User: An arginine juts from a helix near the start of my target, a helix-turn-helix transcriptional regulator from Methylobacterium, with a glutamate about a turn away on either side. How does my antibody Fv meet this site?

Target: MDIELAARQLEALGNPTRLKVYRALAGAGREGLPVGELQRRVGIPASTLSHHLRRLIETGLAVQERQATTLLSRAVQPAMRSLVAFLAEGCGVD

Starting Fv: VH: QVQLQQSGADLVRPGASVKLSCTASGFTITDYPMHWVKQRPEQGLEWIGRIDPKNGATKYAPKFQDKATLTADTSSNTAYLQLSSLTSEDTAVYYCGRGFKITSWGQGTTLTVSS VL: DIVMTQSQKLMSTSVGDRVSITCKASQIVYAMVAWYQQKPGQSPKPLIYLIDERQTGVPDRFTGSGSGTDFTLTINNVQSDDLADYFCLQNEDSPATFGAGTKLELK

This is the structural model for those sequences.
């Protein structure tokens, strides 16, 4: 894994609110969450949520997809696995 | 509208240097890494390197380490590729690209190195 | 370096067909795989990123799939406008590396 990409992903996750956003998306699985449901779960204004989502999307940790009239957000689980594998390298954790 | 506008075609002599530009509109280059890619018909697409314009950090592919220099000017929202000691091997189309996922590309700059 | 191998350099097809273009990585790539379309005289056009995510404006007859070392771009209901070169890219590990390309042409 590219160390600069890893650093930017860690920077994106290095905020309590963005961690809550990421974990809500990860827990929802491949179906994802509409922005209204995600806003309700994290308890923040829509404009604040949009800012946090952009930070996650820019680094490849999350995506948004329009399904009919609904904008869904999802965690990109393979990207997180890559980051975890990178961080675990050489520390004796498989 | 996200756009990457590259400098025009250039014809240069062997041994010279050239500086190619990539000007962004619709976004601020400090928000994304900027990539450069070389394309030749027989060699396909080759990644040259990337720059993070926020802090100036660069990464180069090994074969371009001594050939290419990436810079950025945040005040003009422009990324640059400088190629030194030009040879016929440097004749190619050069593209700039935006972001970790490389989802936006410039139109390309044709560089011809000829005596 | 991660080598991305597109074993088919040329594929012949007909309008309406389903085509699968493959890309094999020399090492595991977890997420950062992209697909590009390129026509003569044009820059590469993004189709797919993060293995299976379609770029905005790309028709849903283009799909990406795969994991580990094996990745596939599938084009359903091929149209004449889809005749082009197709490249895979990994950008998870430096240096970023491209496949050599697969040209799609009419029978």
């Amino acid at each position: 894994m590219d160390i600069e990409l890893a650093a930017r992903q860690l920077e994106a996750l290095g905020n309590p609110t963005r961690l809550k956003v990421y974990r809500a998306l990860a827990g929802a699985g491949r179906e994802g969450l509409p922005v209204g449901e995600l806003q309700r779960r994290v308890g923040i204004p829509a404009s604040t949520l949009s800012h946090h989502l952009r930070r996650l999307i820019e680094t490849g940790l999350a995506v948004q997809e329009r399904q009919a009239t609904t904008l869904l957000s999802r965690a990109v689980q393979p990207a997180m696995r890559s980051l975890v594998a990178f961080l675990a390298e050489g520390c004796g954790v498989d | 509208q996200v756009q990457l506008q590259q400098s025009g075609a250039d014809l240069v002599r062997p041994g010279a240097s050239v500086k190619l530009s990539c000007t962004a509109s619709g976004f601020t280059i400090t928000d994304y890494p900027m990539h450069w890619v070389k394309q030749r018909p027989e060699q396909g697409l080759e990644w040259i390197g990337r720059i993070d314009p926020k802090n100036g950090a660069t990464k180069y592919a090994p074969k371009f380490q001594d050939k290419a220099t990436l810079t950025a000017d945040t005040s003009s929202n422009t990324a640059y590729l400088q190629l030194s000691s030009l040879t016929s091997e440097d004749t190619a189309v050069y593209y700039c690209g935006r972001g970790f996922k490389i989802t936006s590309w410039g139109q390309g700059t044709t560089l011809t190195v000829s005596s | 370096d991660i080598v991305m191998t597109q074993s088919q350099k040329l594929m012949s097809t007909s309008v309406g067909d389903r085509v699968s273009i493959t890309c094999k990585a020399s090492q595991i790539v977890y997420a950062m795989v992209a697909w590009y379309q390129q026509k003569p005289g044009q820059s590469p056009k993004p189709l797919i990123y993060l293995i299976d995510e379609r770029q905005t404006g790309v028709p849903d007859r283009f799909t990406g799939s795969g994991s580990g070392t094996d990745f596939t771009l599938t084009i359903n209901n091929v149209q004449s406008d889809d005749l082009a070169d197709y490249f895979c890219l990994q950008n998870e590990d430096s240096p970023a590396t491209f496949g050599a390309g697969t040209k799609l042409e009419l029978k």

Model: That arginine, target R8, forms a salt bridge with heavy D52 and lies against heavy F100. Nearby, heavy F100 and light M32 cover target L5, while light E53 pairs with target R74. Numbering runs sequentially along each chain. All structures and outcomes here are computed, not measured.

User: True or false: relative to the start, heavy K54R + light M32W would favor binding.

Model: True, as predicted. Heavy K54 in CDR-H2 only grazes target R8, whereas arginine rests against it, despite their like charges, and forms a salt bridge with target E11. Light W32 keeps methionine's contact with target L5, using a broader surface. The heavy T30 and D31 backbones gain hydrogen bonds to target R8, as does heavy N55 to target E4, while light E92 loses its backbone bond to target D2. Neither change can take sole credit, and both carry forward.

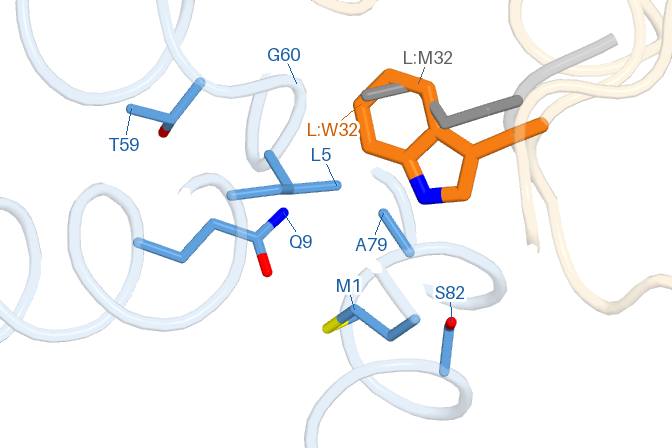
Light M32W is shown near target M1, L5 and Q9, with the old side chain gray, the new one orange and target residues blue. In every panel, a dashed line is a polar contact in that particular model; some don't hold up in repeat predictions, and the text doesn't count them.

User: Is light A31F + light D93E worth pursuing for binding?

Model: No, it is predicted to bind far worse. Light A31 fits against target P78 and A79, and light D93 hydrogen-bonds to the target M1 backbone. The variant has no reliable placement. Phenylalanine may crowd alanine's small space, but the longer acid could also be responsible.

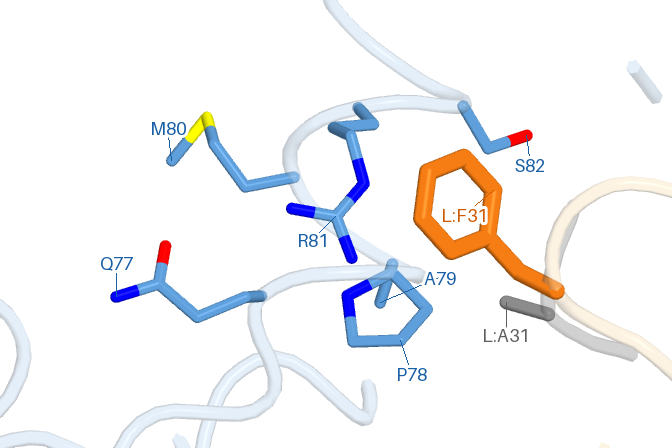
Light A31F is laid onto the earlier design's pose beside target P78, A79 and S82.

User: Is heavy T30W + heavy R54F worth synthesizing for tighter binding?

Model: No, expected binding is much weaker. Heavy T30 bonds to target R8 through its backbone, which tryptophan could in principle still do, but phenylalanine cannot reproduce heavy R54's salt bridge to target E11. Lost charge pairing and added bulk are both plausible causes, though the modelled complex is too uncertain to tell.

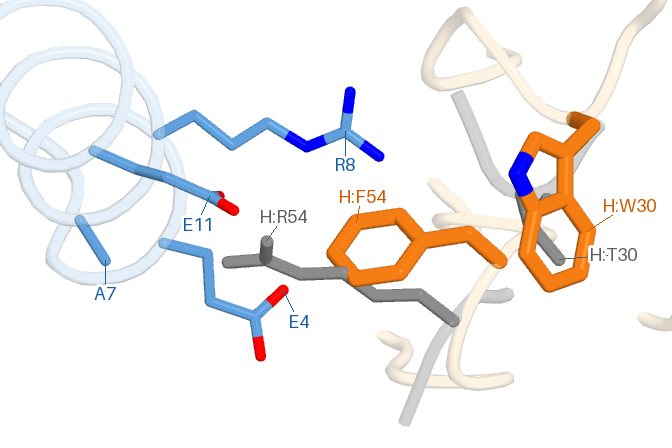
Heavy T30W + heavy R54F is shown with target E4, A7, R8 and E11.

User: Quick question: does light Y30I make the Fv bind better?

Model: No, predicted binding stays about the same. The CDR-L1 tyrosine lies on target S82 and A85, and isoleucine on target R81 and S82. Other contacts shuffle: light W32 moves from target L5 to M1, heavy P33 picks up target L5, and heavy F100 reaches target Q9, while light A31 and D93 let go of target A79 and M1, respectively. Gains and losses seem to cancel, and tyrosine stays.

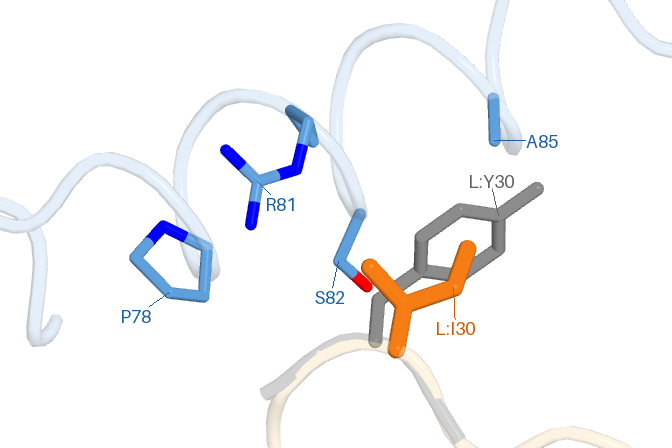
Light Y30I is shown beside target R81, S82 and A85.

User: Say whether heavy R50M hurts or helps binding.

Model: Neither, by prediction. Heavy R50 pairs with target D2 and leans on target E4, and methionine hardly reaches either. Heavy K59 takes up a salt bridge to target D2, which may compensate. The best design so far keeps arginine.

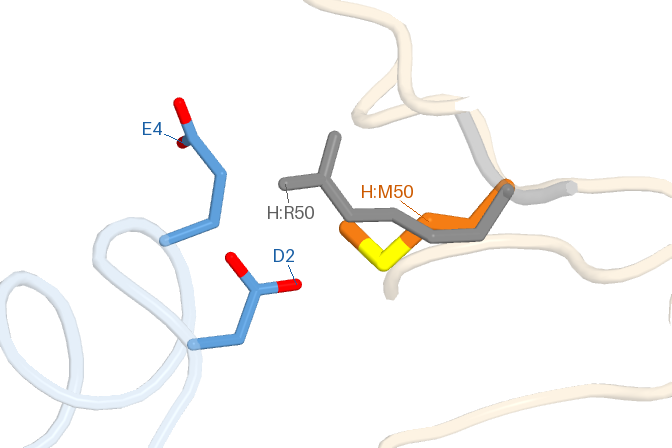
Heavy R50M is shown with target D2 and E4.

User: True or false: relative to the best design so far, heavy F100L + heavy K101W would favor binding.

Model: False; it is predicted to disfavor binding strongly. In CDR-H3, heavy F100 covers target L5 and R8, and heavy K101 hydrogen-bonds to the target I57 backbone. No dependable pose emerges for the variant. Leucine offers less surface than the ring, and tryptophan replaces a flexible amine with rigid bulk, so either might spoil the fit.

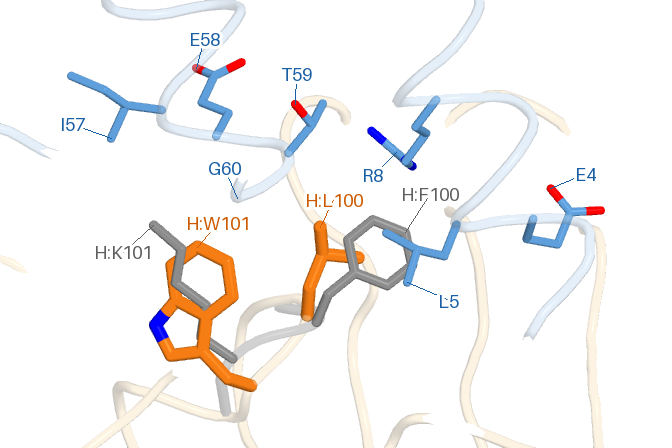
Heavy F100L + heavy K101W is shown near target L5, R8, I57 and T59.

User: Is heavy D52E + light E53R worth pursuing?

Model: No, computed binding is far worse. The original acids pair with target arginines, heavy D52 with R8 and light E53 with R74. This step lengthens one and reverses the other's charge. Repulsion from target R74 is a reasonable guess, but the new contacts are uncertain and the two effects cannot be separated.

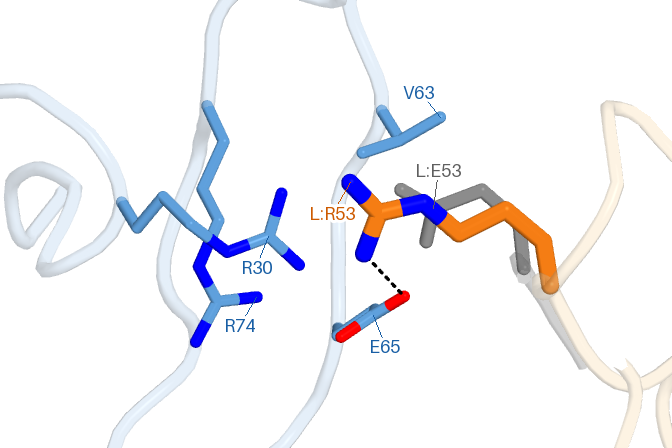
Light E53R is shown among target R30, V63, E65 and R74.

User: Is light E53D worth making if my goal is tighter binding?

Model: No, it is expected to bind worse. Both acids touch target V63, but aspartate loses the salt bridge to target R74. With the charge unchanged, this suggests that glutamate's extra methylene supplies the necessary reach.

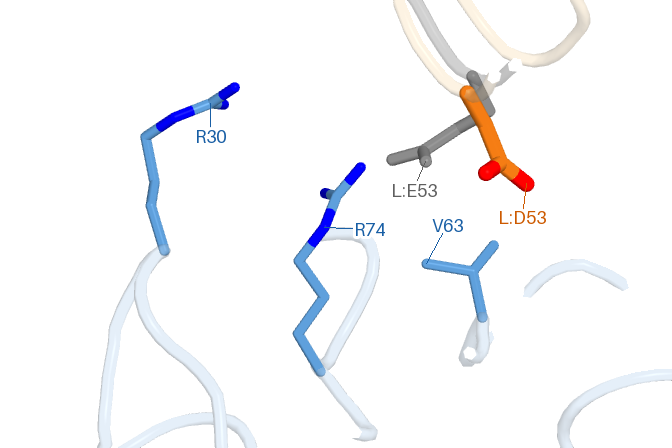
Light E53D is shown with target R30, V63 and R74.

User: Quick question: does heavy A57S improve binding?

Model: Yes, predicted binding goes up. Alanine in CDR-H2 simply rests against target E4. Serine keeps that contact and adds a hydrogen bond, probably because its hydroxyl gives the carboxylate a partner with little extra bulk. Heavy S57 joins the best design so far.

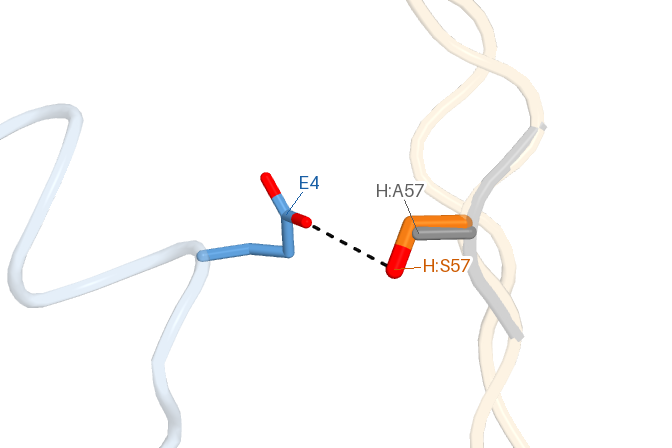
Heavy A57S is shown beside target E4.

User: Say whether heavy N55T + light Y30W hurts or helps.

Model: It hurts predicted binding. Heavy N55 hydrogen-bonds to target E4, which the shorter, branched threonine only brushes. Light W30 covers target S82 and A85, as tyrosine does. The lost bond is the more visible explanation, although a cost from tryptophan cannot be excluded.

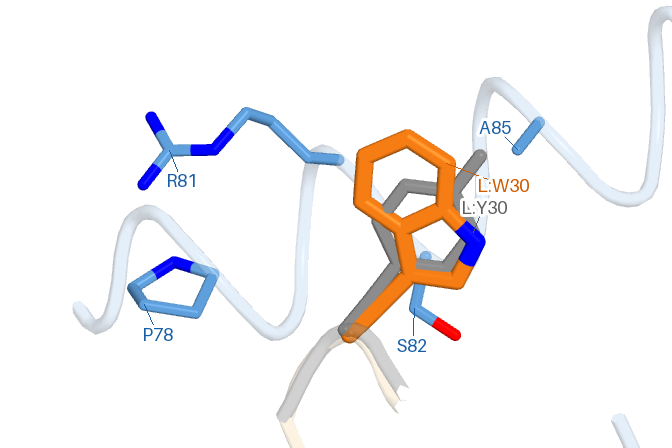
Light Y30W is shown near target P78, S82 and A85.

User: True or false: heavy S57F + light Y30F would improve on the best design so far.

Model: False; it weakens modelled binding. Heavy F57 gives up serine's hydrogen bond to target E4 and finds no lasting contact, while light F30 keeps target S82 and A85 and adds R81. Heavy D31 also loses its backbone bond to target R8. A new salt bridge from heavy R50 to target E4 and hydrogen bonding from light S94 to target D2 apparently fail to cover the losses.

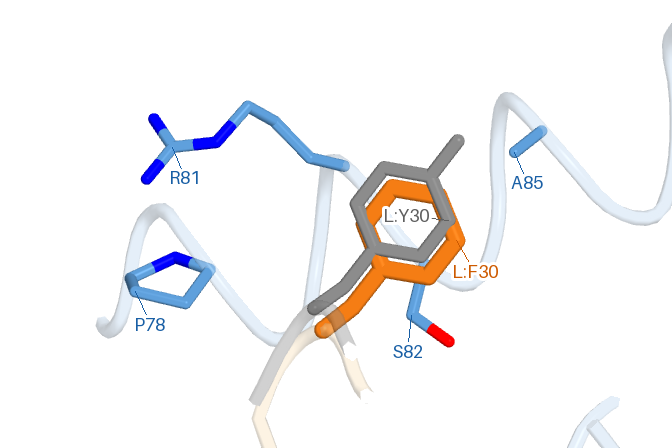
Light Y30F is shown with target R81, S82 and A85.

User: Is heavy R54L + heavy F100Y worth pursuing for binding?

Model: No, predicted binding falls sharply. Leucine cannot replace heavy R54's charge pairing with target E11, and tyrosine adds a hydroxyl where heavy F100 meets target L5 and R8. Burying that polar group could be costly, but without a trustworthy pose, both explanations remain guesses.

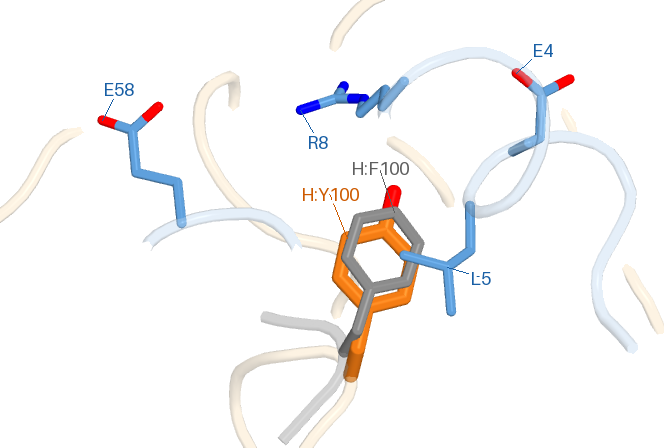
Heavy F100Y is shown among target E4, L5, R8 and E58.

User: Is heavy R50G + light D93N worth synthesizing for a tighter complex?

Model: No, it is predicted to bind worse. Light N93 preserves the bond to the target M1 backbone, but heavy G50 abandons target D2 and E4. Heavy K59 again pairs with target D2. Unlike with methionine, however, heavy N55 loses its bond to target E4, heavy S57 its packing there, and light D52 its salt bridge to target R30. Glycine may loosen CDR-H2, though this step does not isolate it.

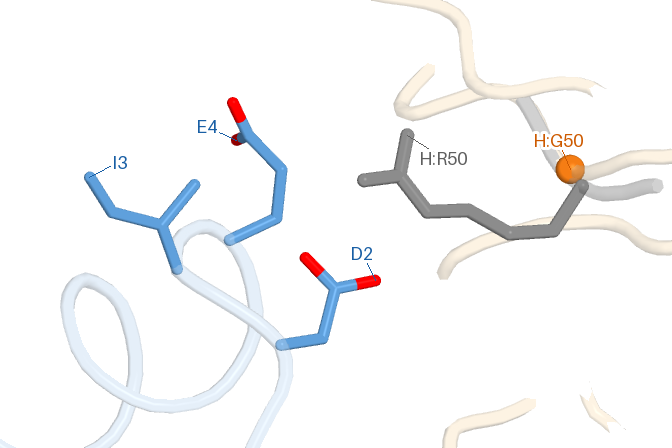
Heavy R50G is shown near target D2, I3 and E4.

User: Quick question: does heavy K101R + light Y30N make it bind better?

Model: No, computed binding is much worse. Heavy K101 bonds to the target I57 backbone, and light Y30 covers target S82 and A85. Where their replacements sit is unclear. Arginine's broader tip may not fit, or the small, polar asparagine may offer the helix too little surface.

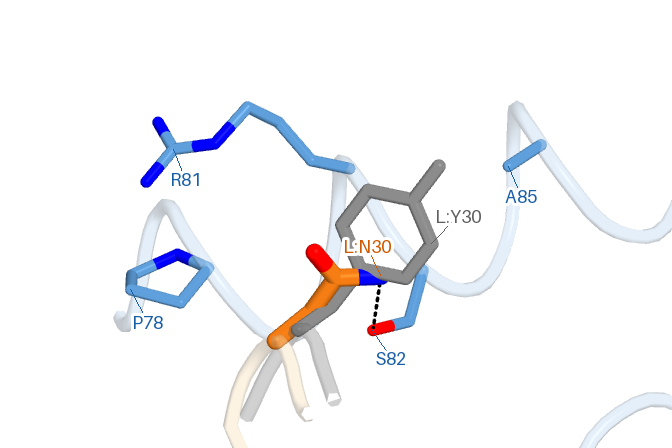
Light Y30N is shown beside target R81, S82 and A85.

User: Say whether heavy T103D + light D52E hurts or helps binding.

Model: It helps, by prediction, and both changes are kept. Heavy position 103 makes no consistent target contact before or after, and either acid at light 52 forms a salt bridge with target R30. Glutamate might reach more comfortably, but the contacts do not explain the gain.

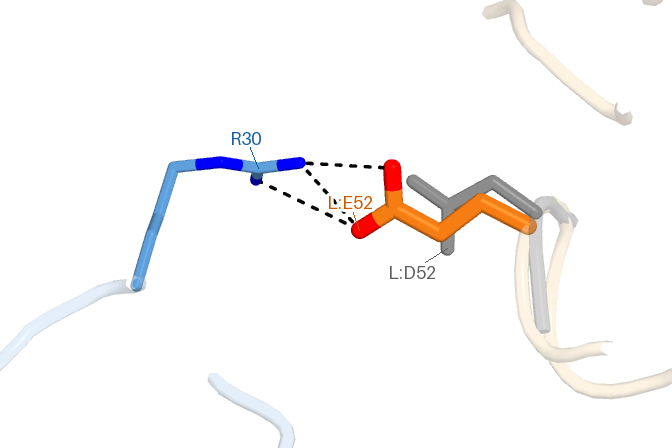
Light D52E is shown with target R30.

User: Which design is best overall?

Model: The one carrying heavy K54R + heavy A57S + heavy T103D + light M32W + light D52E. It is predicted to bind far better than the start, with a confidently modelled interface.

Final Fv: VH: QVQLQQSGADLVRPGASVKLSCTASGFTITDYPMHWVKQRPEQGLEWIGRIDPRNGSTKYAPKFQDKATLTADTSSNTAYLQLSSLTSEDTAVYYCGRGFKIDSWGQGTTLTVSS VL: DIVMTQSQKLMSTSVGDRVSITCKASQIVYAWVAWYQQKPGQSPKPLIYLIEERQTGVPDRFTGSGSGTDFTLTINNVQSDDLADYFCLQNEDSPATFGAGTKLELK

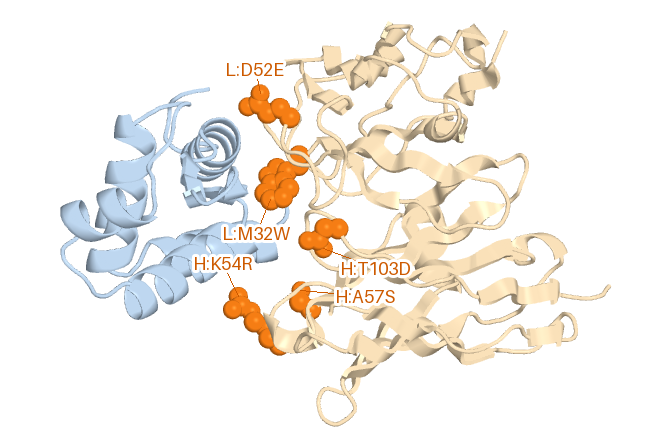
The whole final complex is shown with the target pale blue, the binder pale orange and side chains that differ from the start as orange spheres.

User: What does this target want from a binder?

Model: The predictions favor matched charges with enough reach: heavy D52 for target R8, heavy R54 for target E11, and light E52 and E53 for target R30 and R74. They also favor compact hydrogen-bond donors, heavy N55 and S57, around target E4. The best design covers target L5 with aromatic rings at heavy 100 and light 32, keeps light A31 small against target P78 and A79, and offers heavy K101 to the target I57 backbone. Heavy S57 and light E53 have the cleanest support, since single changes isolate them; the rest is inferred from contacts and paired changes.

Heavy 50 tolerates methionine and light 30 isoleucine, without predicted gain. The predictions argue against shortening light E53 and, less certainly, against reversing its charge, putting hydrophobic residues at heavy 54, adding bulk at light 31 or heavy 57, cutting heavy 50 to glycine, or disturbing heavy F100 and K101.